Scientist: The binder covers a mostly helical patch of the Mesoplasma citrate lyase acyl carrier protein, with hydrophobic side chains flanked by charged ones.

The target sequence is MKITKKAMAGSVESGDILVTLEPSTTDKLDIVLTSTFDKQYHKNILDVAEQQLAALNITSGKVILNDQGALPGAIRARIITAVDRMGDAQ

The starting design, a 69-residue minibinder, is MPSLSDFSPEEQALIERLARLVRKFLGGEDLSRLTDDTLAAVARYMAKMRGDRITNRMARAVVRELRAQ

This is the structural model for those sequences.
Amino acid sequence: MKITKKAMAGSVESGDILVTLEPSTTDKLDIVLTSTFDKQYHKNILDVAEQQLAALNITSGKVILNDQGALPGAIRARIITAVDRMGDAQ
Amino acid sequence: MPSLSDFSPEEQALIERLARLVRKFLGGEDLSRLTDDTLAAVARYMAKMRGDRITNRMARAVVRELRAQ
């Protein structure tokens, strides 16, 4: 599945993550992470995000992550919600 | 506001099961920090992973059940 329109979930509040989905003209999945934590924690956040996006069958588009210390459950929930909002036709 | 009694027994069982699955999926996340829309989206996701499709009405019933725990 491709990211077909812009969608957002979450916030930039402490302990949360803001997930933004944007369409892309490429066939690649591009994940951009901004976090206030040290770069060694970026891999952990990216791993959770990549696994959740793969579980949702997202194969192309831009995913922008603004993390303020979110737990893995919040990361997963915000990605799920953003994708759900993108595809919501109901 | 949907009531659990408005659903068939089969639907009630699915709603209750999905509430338990969503709680487990979110781990230690504080549910009061998540909106009903977020919890409903997670409920629809968990149903899809089981091969089920639920209506928005059922998803909101799952959220109500989840918050009642």
């Amino acid at each position: 599945m491709k990211i077909t329109k812009k969608a957002m979930a979450g916030s930039v509040e402490s302990g949360d993550i803001l997930v933004t989905l944007e369409p892309s003209t490429t066939d690649k999945l591009d994940i951009v992470l901004t976090s206030t934590f040290d770069k060694q924690y970026h891999k952990n956040i990216l791993d959770v995000a990549e696994q959740q996006l793969a579980a949702l069958n997202i194969t192309s588009g831009k995913v922008i992550l603004n993390d303020q210390g979110a737990l893995p459950g919040a990361i997963r929930a915000r990605i799920i919600t953003a994708v759900d909002r993108m595809g919501d036709a109901q | 506001m949907p009531s659990l009694s408005d659903f068939s027994p089969e639907e009630q069982a699915l709603i209750e099961r999905l509430a338990r699955l969503v709680r487990k999926f979110l781990g230690g996340e504080d549910l009061s920090r998540l909106t009903d829309d977020t919890l409903a989206a997670v409920a629809r996701y968990m149903a899809k992973m089981r091969g089920d499709r639920i209506t928005n009405r059922m998803a909101r019933a799952v959220v109500r059940e989840l918050r009642a725990q």

How do they meet?

Colleague: Two binder helices and their connecting loop lie against the target helix carrying Ala74, Ala77, Arg78, Ile80 and Asp84. Target Gln52 and Leu56 lie to one side, Ser14 to the other. Every structure and outcome here is a computed prediction, with no measurement behind it.

Scientist: Take binder Leu34 to Trp with Thr38 to Asp. Leu34, in the loop, grazes target Arg78. Thr38, in the second helix, packs against target Ala77 and hydrogen-bonds to Arg78.

Colleague: That mutant is a better predicted binder and becomes the incumbent. Trp34 spreads over target Ala74, Ala77 and Arg78, while Asp38 meets Thr81 and forms salt bridges with Arg78 and Arg85. Both added surface and complementary charge could help, but this pairing cannot separate them.

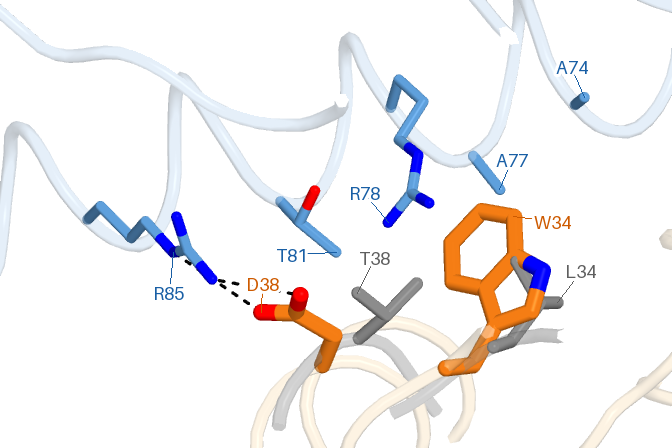
Leu34 to Trp and Thr38 to Asp by target Ala77, Arg78 and Arg85, with old side chains gray, new ones orange and target residues blue. Each close-up shows one of several predicted models, with close polar atoms joined by dashes; the text goes by what most predictions agree on, which may be fewer bonds.

Scientist: What about Glu29 to Gln, in the binder's loop? The glutamate rests on target Ala74.

Colleague: It gives a much poorer predicted binder. Gln29 still touches Ala74, but binder Phe25 loses its backbone hydrogen bond to target Arg76. The contacts hardly explain so large a drop.

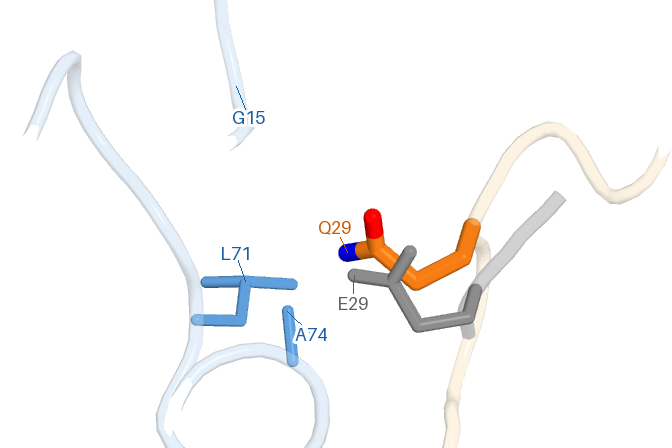
Glu29 to Gln near target Gly15, Leu71 and Ala74.

Scientist: Suppose binder Trp34, covering target Ala74, Ala77 and Arg78, goes to Tyr, and Ala41, in the second helix against target Asp84, goes to Leu.

Colleague: The mutant is a far poorer predicted binder. Tyr34 misses Ala74, and although Leu41 reaches target Thr81, binder Arg44 loses its salt bridge to Asp84. The smaller ring, crowding by leucine, or both could be responsible.

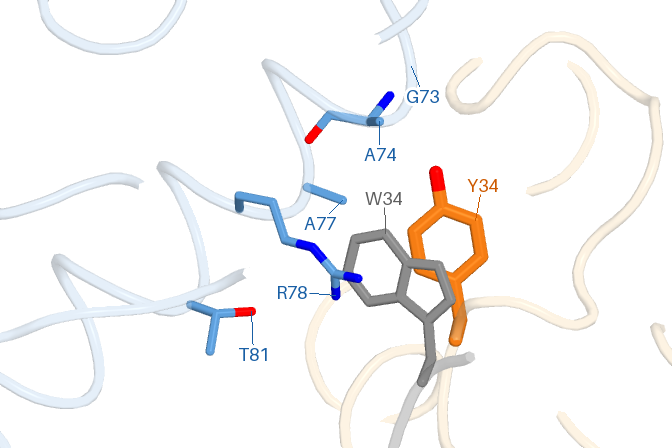
Trp34 to Tyr beside target Ala74, Ala77 and Arg78.

Scientist: And Trp34 to Leu alone, replacing the ring over those same target residues?

Colleague: Again a much poorer predicted binder. Leu34 holds only target Ala77, and binder Phe25 and Asp38 slip off Ala77 and Thr81, respectively. This isolates the tryptophan's value: its broad ring probably covers the small alanines and helps seat its neighbors.

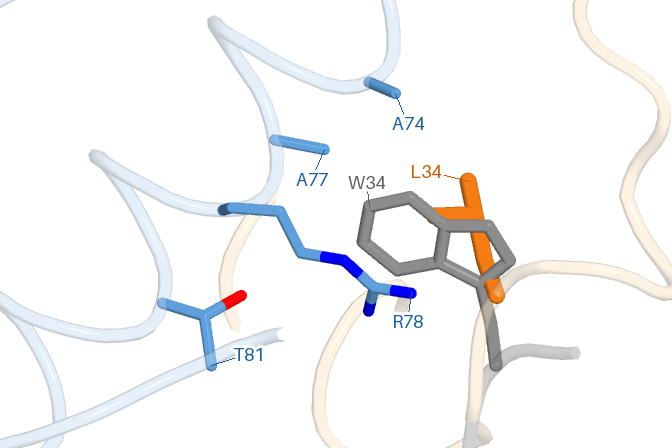
Trp34 to Leu with target Ala74, Ala77, Arg78 and Thr81.

Scientist: In the incumbent's loop, Arg33 hydrogen-bonds to the backbone of target Gly15 and forms a salt bridge with Asp16. How does Arg33 to Asn fare?

Colleague: It is a far poorer predicted binder, with no reliable placement on the target. Asparagine is short and neutral, so it presumably cannot replace the arginine's reach and charge.

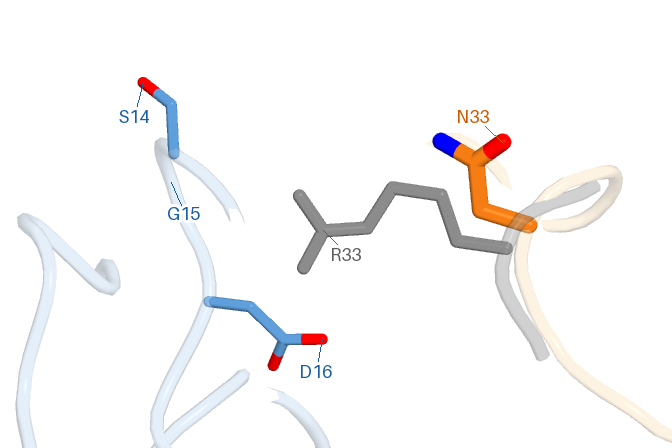
Arg33 to Asn near target Ser14, Gly15 and Asp16.

Scientist: Binder Leu26, in the first helix, only brushes target Gly73 and Ala77. What does Leu26 to Val do?

Colleague: It makes a much poorer predicted binder whose docking is uncertain. Such light contacts don't explain that. Leucine's shape may support the binder's own fold, and valine suits helices less well.

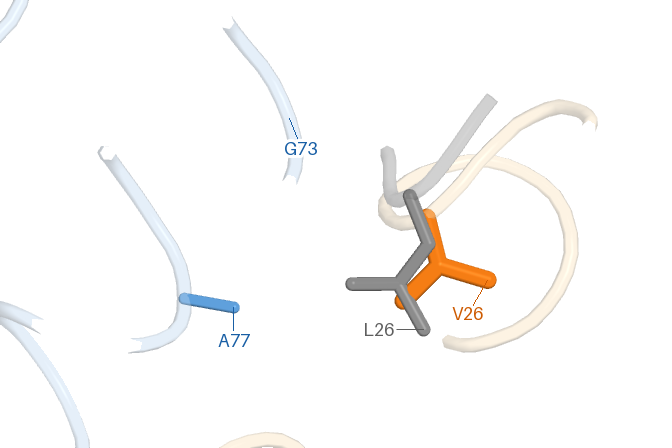
Leu26 to Val opposite target Gly73 and Ala77.

Scientist: Consider Tyr45 to Leu, in the binder's second helix. The tyrosine hydrogen-bonds to target Gln52 and lies against Leu56 and Ile80.

Colleague: The result is a far poorer predicted binder, without a dependable pose. Leucine stays hydrophobic but lacks the ring and hydroxyl, which likely let tyrosine serve a site that is part greasy, part polar.

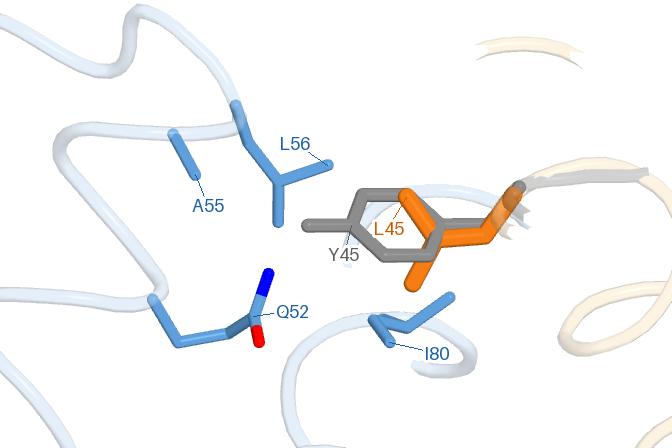
Tyr45 to Leu, overlaid on the incumbent's pose, near target Gln52, Leu56 and Ile80.

Scientist: Now Phe25 to Glu with Ala41 to Leu. In the first helix, Phe25 contacts target Arg76, Ala77 and Ile80, its backbone hydrogen-bonding to Arg76. Ala41 touches target Asp84.

Colleague: Together they give a much poorer predicted binder that finds no convincing position. Burying a charge against hydrophobic surface is plausibly costly, though Leu41 may share the blame.

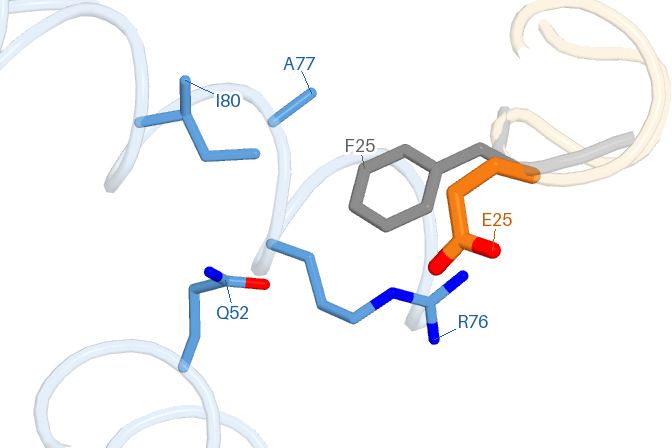
Phe25 to Glu, overlaid on the incumbent's pose, near target Arg76, Ala77 and Ile80.

Scientist: Does binder Tyr45 to Phe matter? It keeps the ring that meets target Leu56 and Ile80 and removes the hydroxyl that meets Gln52.

Colleague: It is a poorer predicted binder, though less severely than with leucine. Phe45 packs against target Ala55, Leu56 and Ile80, but the Gln52 hydrogen bond is gone. That suggests ring and hydroxyl each contribute.

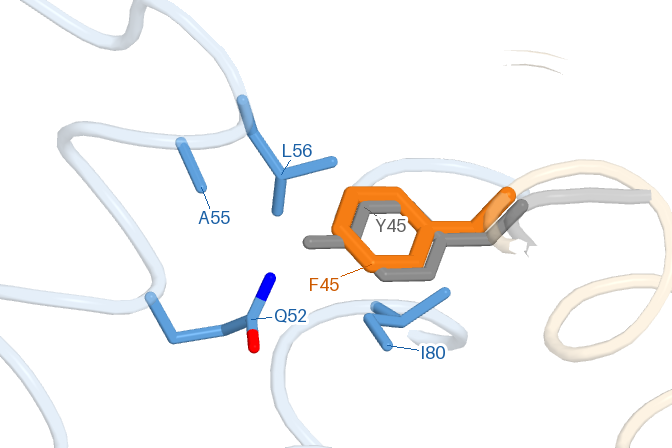
Tyr45 to Phe among target Gln52, Ala55, Leu56 and Ile80.

Scientist: What if binder Leu26, at the fringe of target Gly73 and Ala77, goes to Gln?

Colleague: That is a far poorer predicted binder, and its placement is unresolved. Glutamine suits helices, so together with valine it points toward a need for hydrophobic packing of a particular shape.

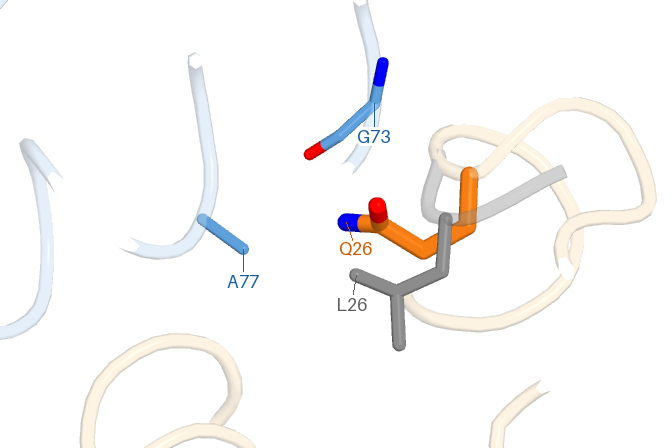
Leu26 to Gln opposite target Gly73 and Ala77.

Scientist: Binder Asp38 pairs with target Arg78 and Arg85 and touches Thr81. How about Asp38 to Tyr?

Colleague: A much poorer predicted binder results, with no trustworthy pose. Tyrosine removes the negative charge facing those arginines and probably adds more bulk than fits.

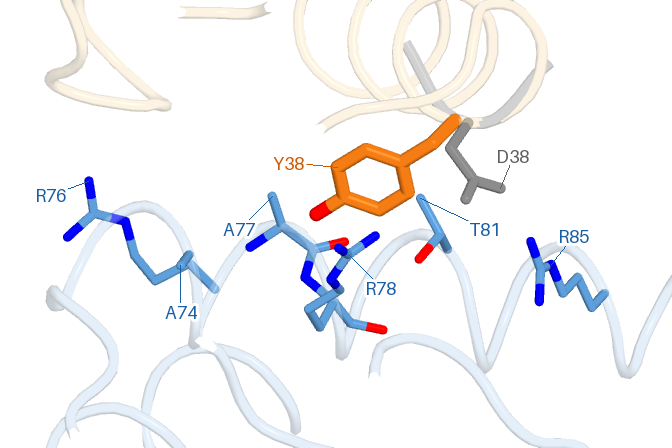
Asp38 to Tyr, overlaid on the incumbent's pose, by target Arg78, Thr81 and Arg85.

Scientist: Take two loop mutations, Arg33 to Leu and Trp34 to Gln. Arg33 engages target Gly15 and Asp16, and Trp34 covers Ala74, Ala77 and Arg78.

Colleague: This mutant is a far poorer predicted binder. Gln34 and the backbone of Leu33 hydrogen-bond to target Arg78, and binder Glu29 reaches target Leu71 and Gly73. But the Asp16 and Arg85 salt bridges disappear along with the ring's packing, and the new contacts apparently cannot compensate.

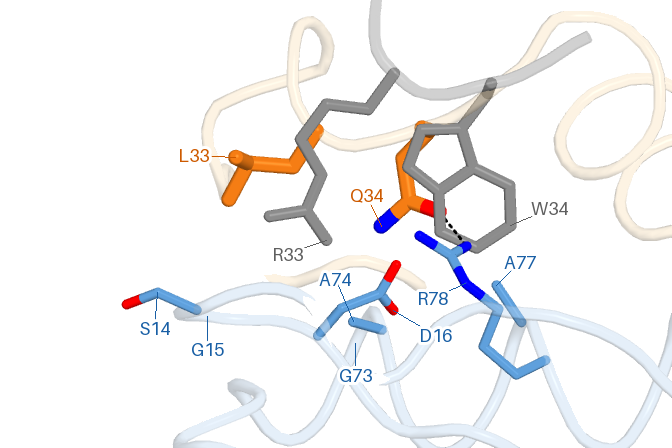
Arg33 to Leu and Trp34 to Gln near target Asp16, Ala77 and Arg78.

Scientist: And binder Asp38 to Trp, where the aspartate sits by target Arg78, Thr81 and Arg85?

Colleague: It too is a much poorer predicted binder, with no settled docking. Aromatic rings can stack on arginine, but a small polar side chain seems to suit this spot better.

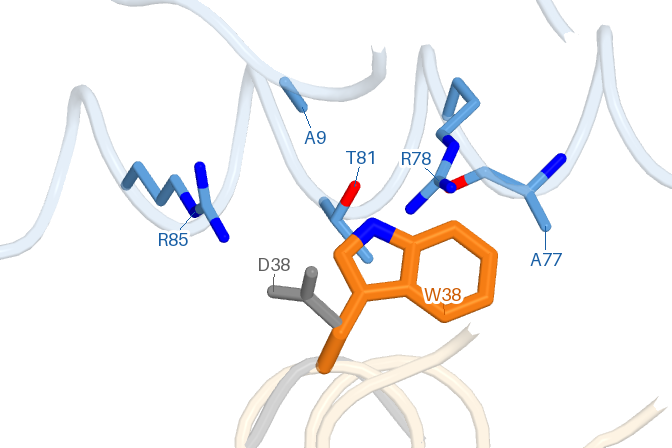
Asp38 to Trp, overlaid on the incumbent's pose, by target Arg78, Thr81 and Arg85.

Scientist: What of Leu26 to Phe with Arg33 to Lys? The leucine skims target Gly73 and Ala77, and the arginine bonds to Gly15 and Asp16.

Colleague: The pair makes a far poorer predicted binder that cannot be placed with confidence. Lysine keeps the charge without arginine's spread of hydrogen-bond donors, and phenylalanine may overfill its space. Either could be the cause.

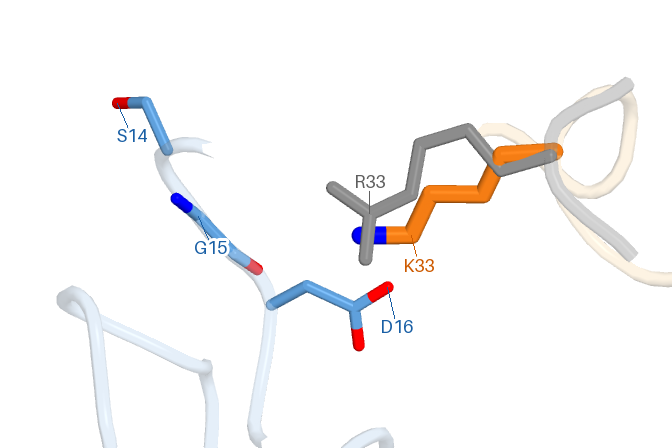
Arg33 to Lys, overlaid on the incumbent's pose, near target Ser14, Gly15 and Asp16.

Scientist: Then Arg33 to Asp with Trp34 to Val, changing the binder's partners for target Asp16 and for the Ala74, Ala77 and Arg78 patch?

Colleague: That is a much poorer predicted binder, its pose again uncertain. Asp33 would likely repel Asp16, and valine offers little covering surface, though their effects are entangled.

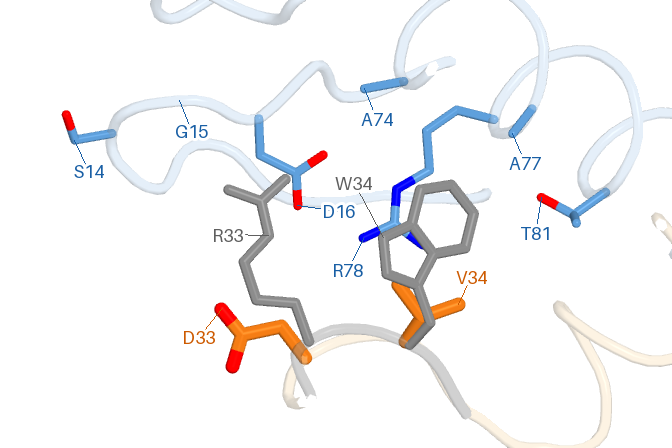
Arg33 to Asp and Trp34 to Val, overlaid on the incumbent's pose, near target Asp16, Ala77 and Arg78.

Scientist: How does binder Ala41 to Val do by itself? The alanine sits against target Asp84.

Colleague: It is a comparable predicted binder, so the incumbent keeps alanine. Val41 adds contact with target Thr81 while binder Phe25 leaves Ala77. Modest extra bulk seems tolerated, with no net benefit.

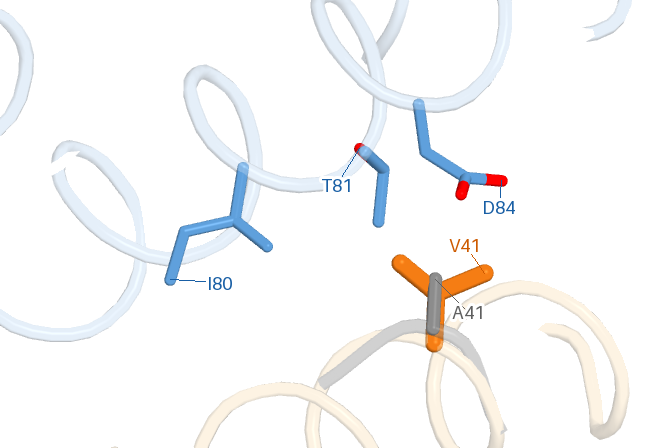
Ala41 to Val beside target Ile80, Thr81 and Asp84.

Scientist: What about binder Phe25 to Leu? Phe25 lies on target Arg76, Ala77 and Ile80, with that backbone hydrogen bond to Arg76.

Colleague: This one is a better predicted binder and takes over as incumbent. Leu25 packs against target Gly73 and Arg76, without the hydrogen bond. The contacts alone don't explain the gain, but a smaller hydrophobic side chain may let the helices settle together more comfortably.

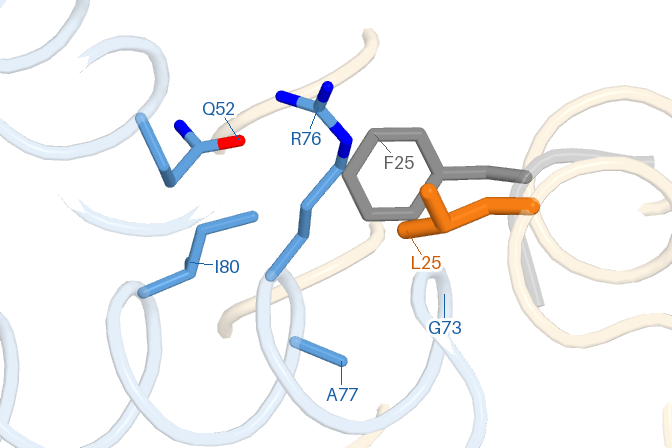
Phe25 to Leu near target Gly73, Arg76, Ala77 and Ile80.

Scientist: With Leu25 in place, binder Glu29 only grazes target Ala74. What does Glu29 to Gln do now?

Colleague: Here it yields a better predicted binder and is carried forward. Gln29 packs on Ala74 and hydrogen-bonds to the backbone of target Gly15, while binder Arg33 gives up its Gly15 bond and its packing on Asp16, and Trp34 leaves Ala74. The same mutation was a large setback alongside Phe25, so Leu25 perhaps positions the loop where the amide can donate that bond.

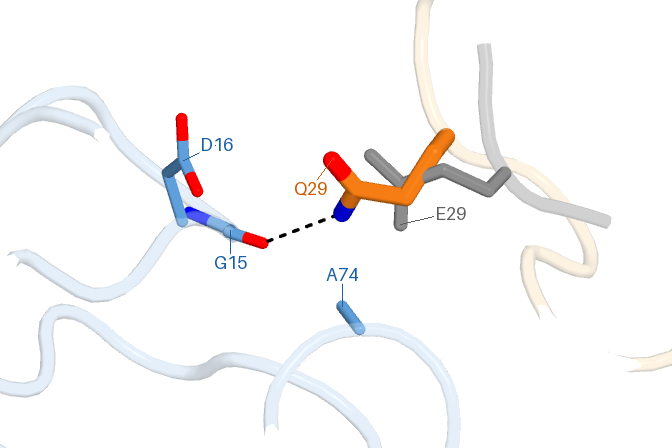
Glu29 to Gln by target Gly15, Asp16 and Ala74.

Scientist: And Lys24 to Gln with Tyr45 to Phe? Lys24, in the first helix, has no consistent target contact. Tyr45 meets target Gln52, Leu56 and Ile80.

Colleague: The mutant is a far poorer predicted binder, and it docks differently. Gln24 now occupies target Leu56 and Ile80, while Phe45 moves to Gly73, Ala74 and Ala77. Losing the hydroxyl may loosen the original arrangement, but Phe45 alone stayed at its site earlier, so Gln24 or the intervening mutations may also matter.

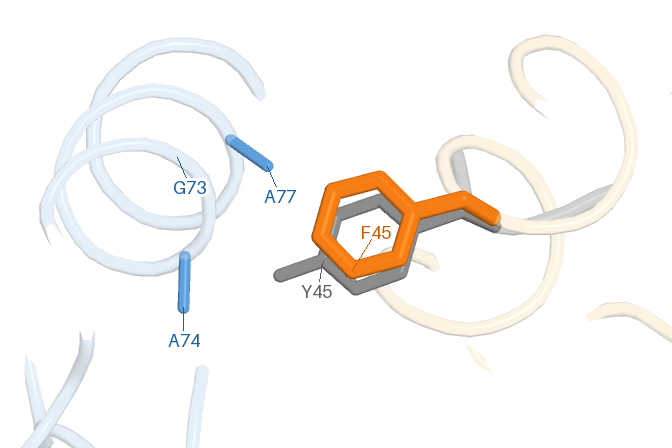
Tyr45 to Phe near target Gly73, Ala74 and Ala77, with the old binder overlaid on the new pose.

Scientist: Which design comes out best overall?

Colleague: The incumbent with Phe25 to Leu, Glu29 to Gln, Leu34 to Trp and Thr38 to Asp. It is a far better predicted binder than the start, with a confidently modelled interface.

Its sequence is MPSLSDFSPEEQALIERLARLVRKLLGGQDLSRWTDDDLAAVARYMAKMRGDRITNRMARAVVRELRAQ

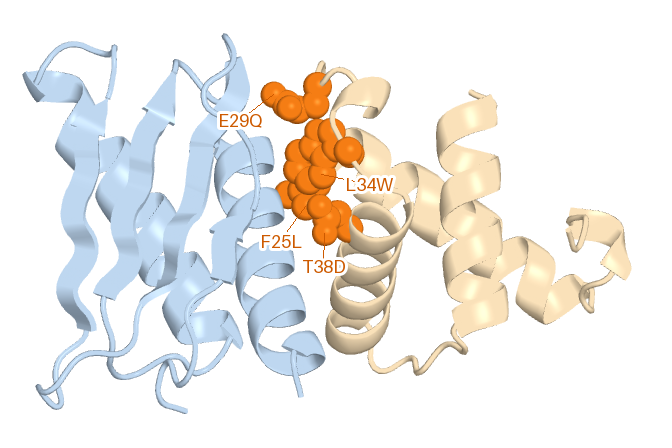
The whole final complex, with the target pale blue, the binder pale orange and side chains that differ from the start as orange spheres.

Scientist: So what does this target want from a binder?

Colleague: The predictions favor hydrophobic cover for the target's Gly73 to Arg78 stretch, from binder Leu25, a broad Trp34 and Val42. Around that, they favor matched polar partners: binder Asp38 for target Arg85, Arg44 for Asp84, and Tyr45 with its hydroxyl on Gln52 and its ring on Leu56 and Ile80. Val42 and Arg44 are never varied, so their case rests on contacts alone.

In the loop, they favor Arg33, which ends up against target Glu13 and Ser14, and Gln29 reaching Gly15, provided Leu25 is present. Binder position 26 does best as leucine despite its slight contact, and position 41 accepts alanine or valine. They disfavor shrinking Trp34, placing large aromatics at 38, replacing Arg33, or stripping Tyr45 of its ring or hydroxyl.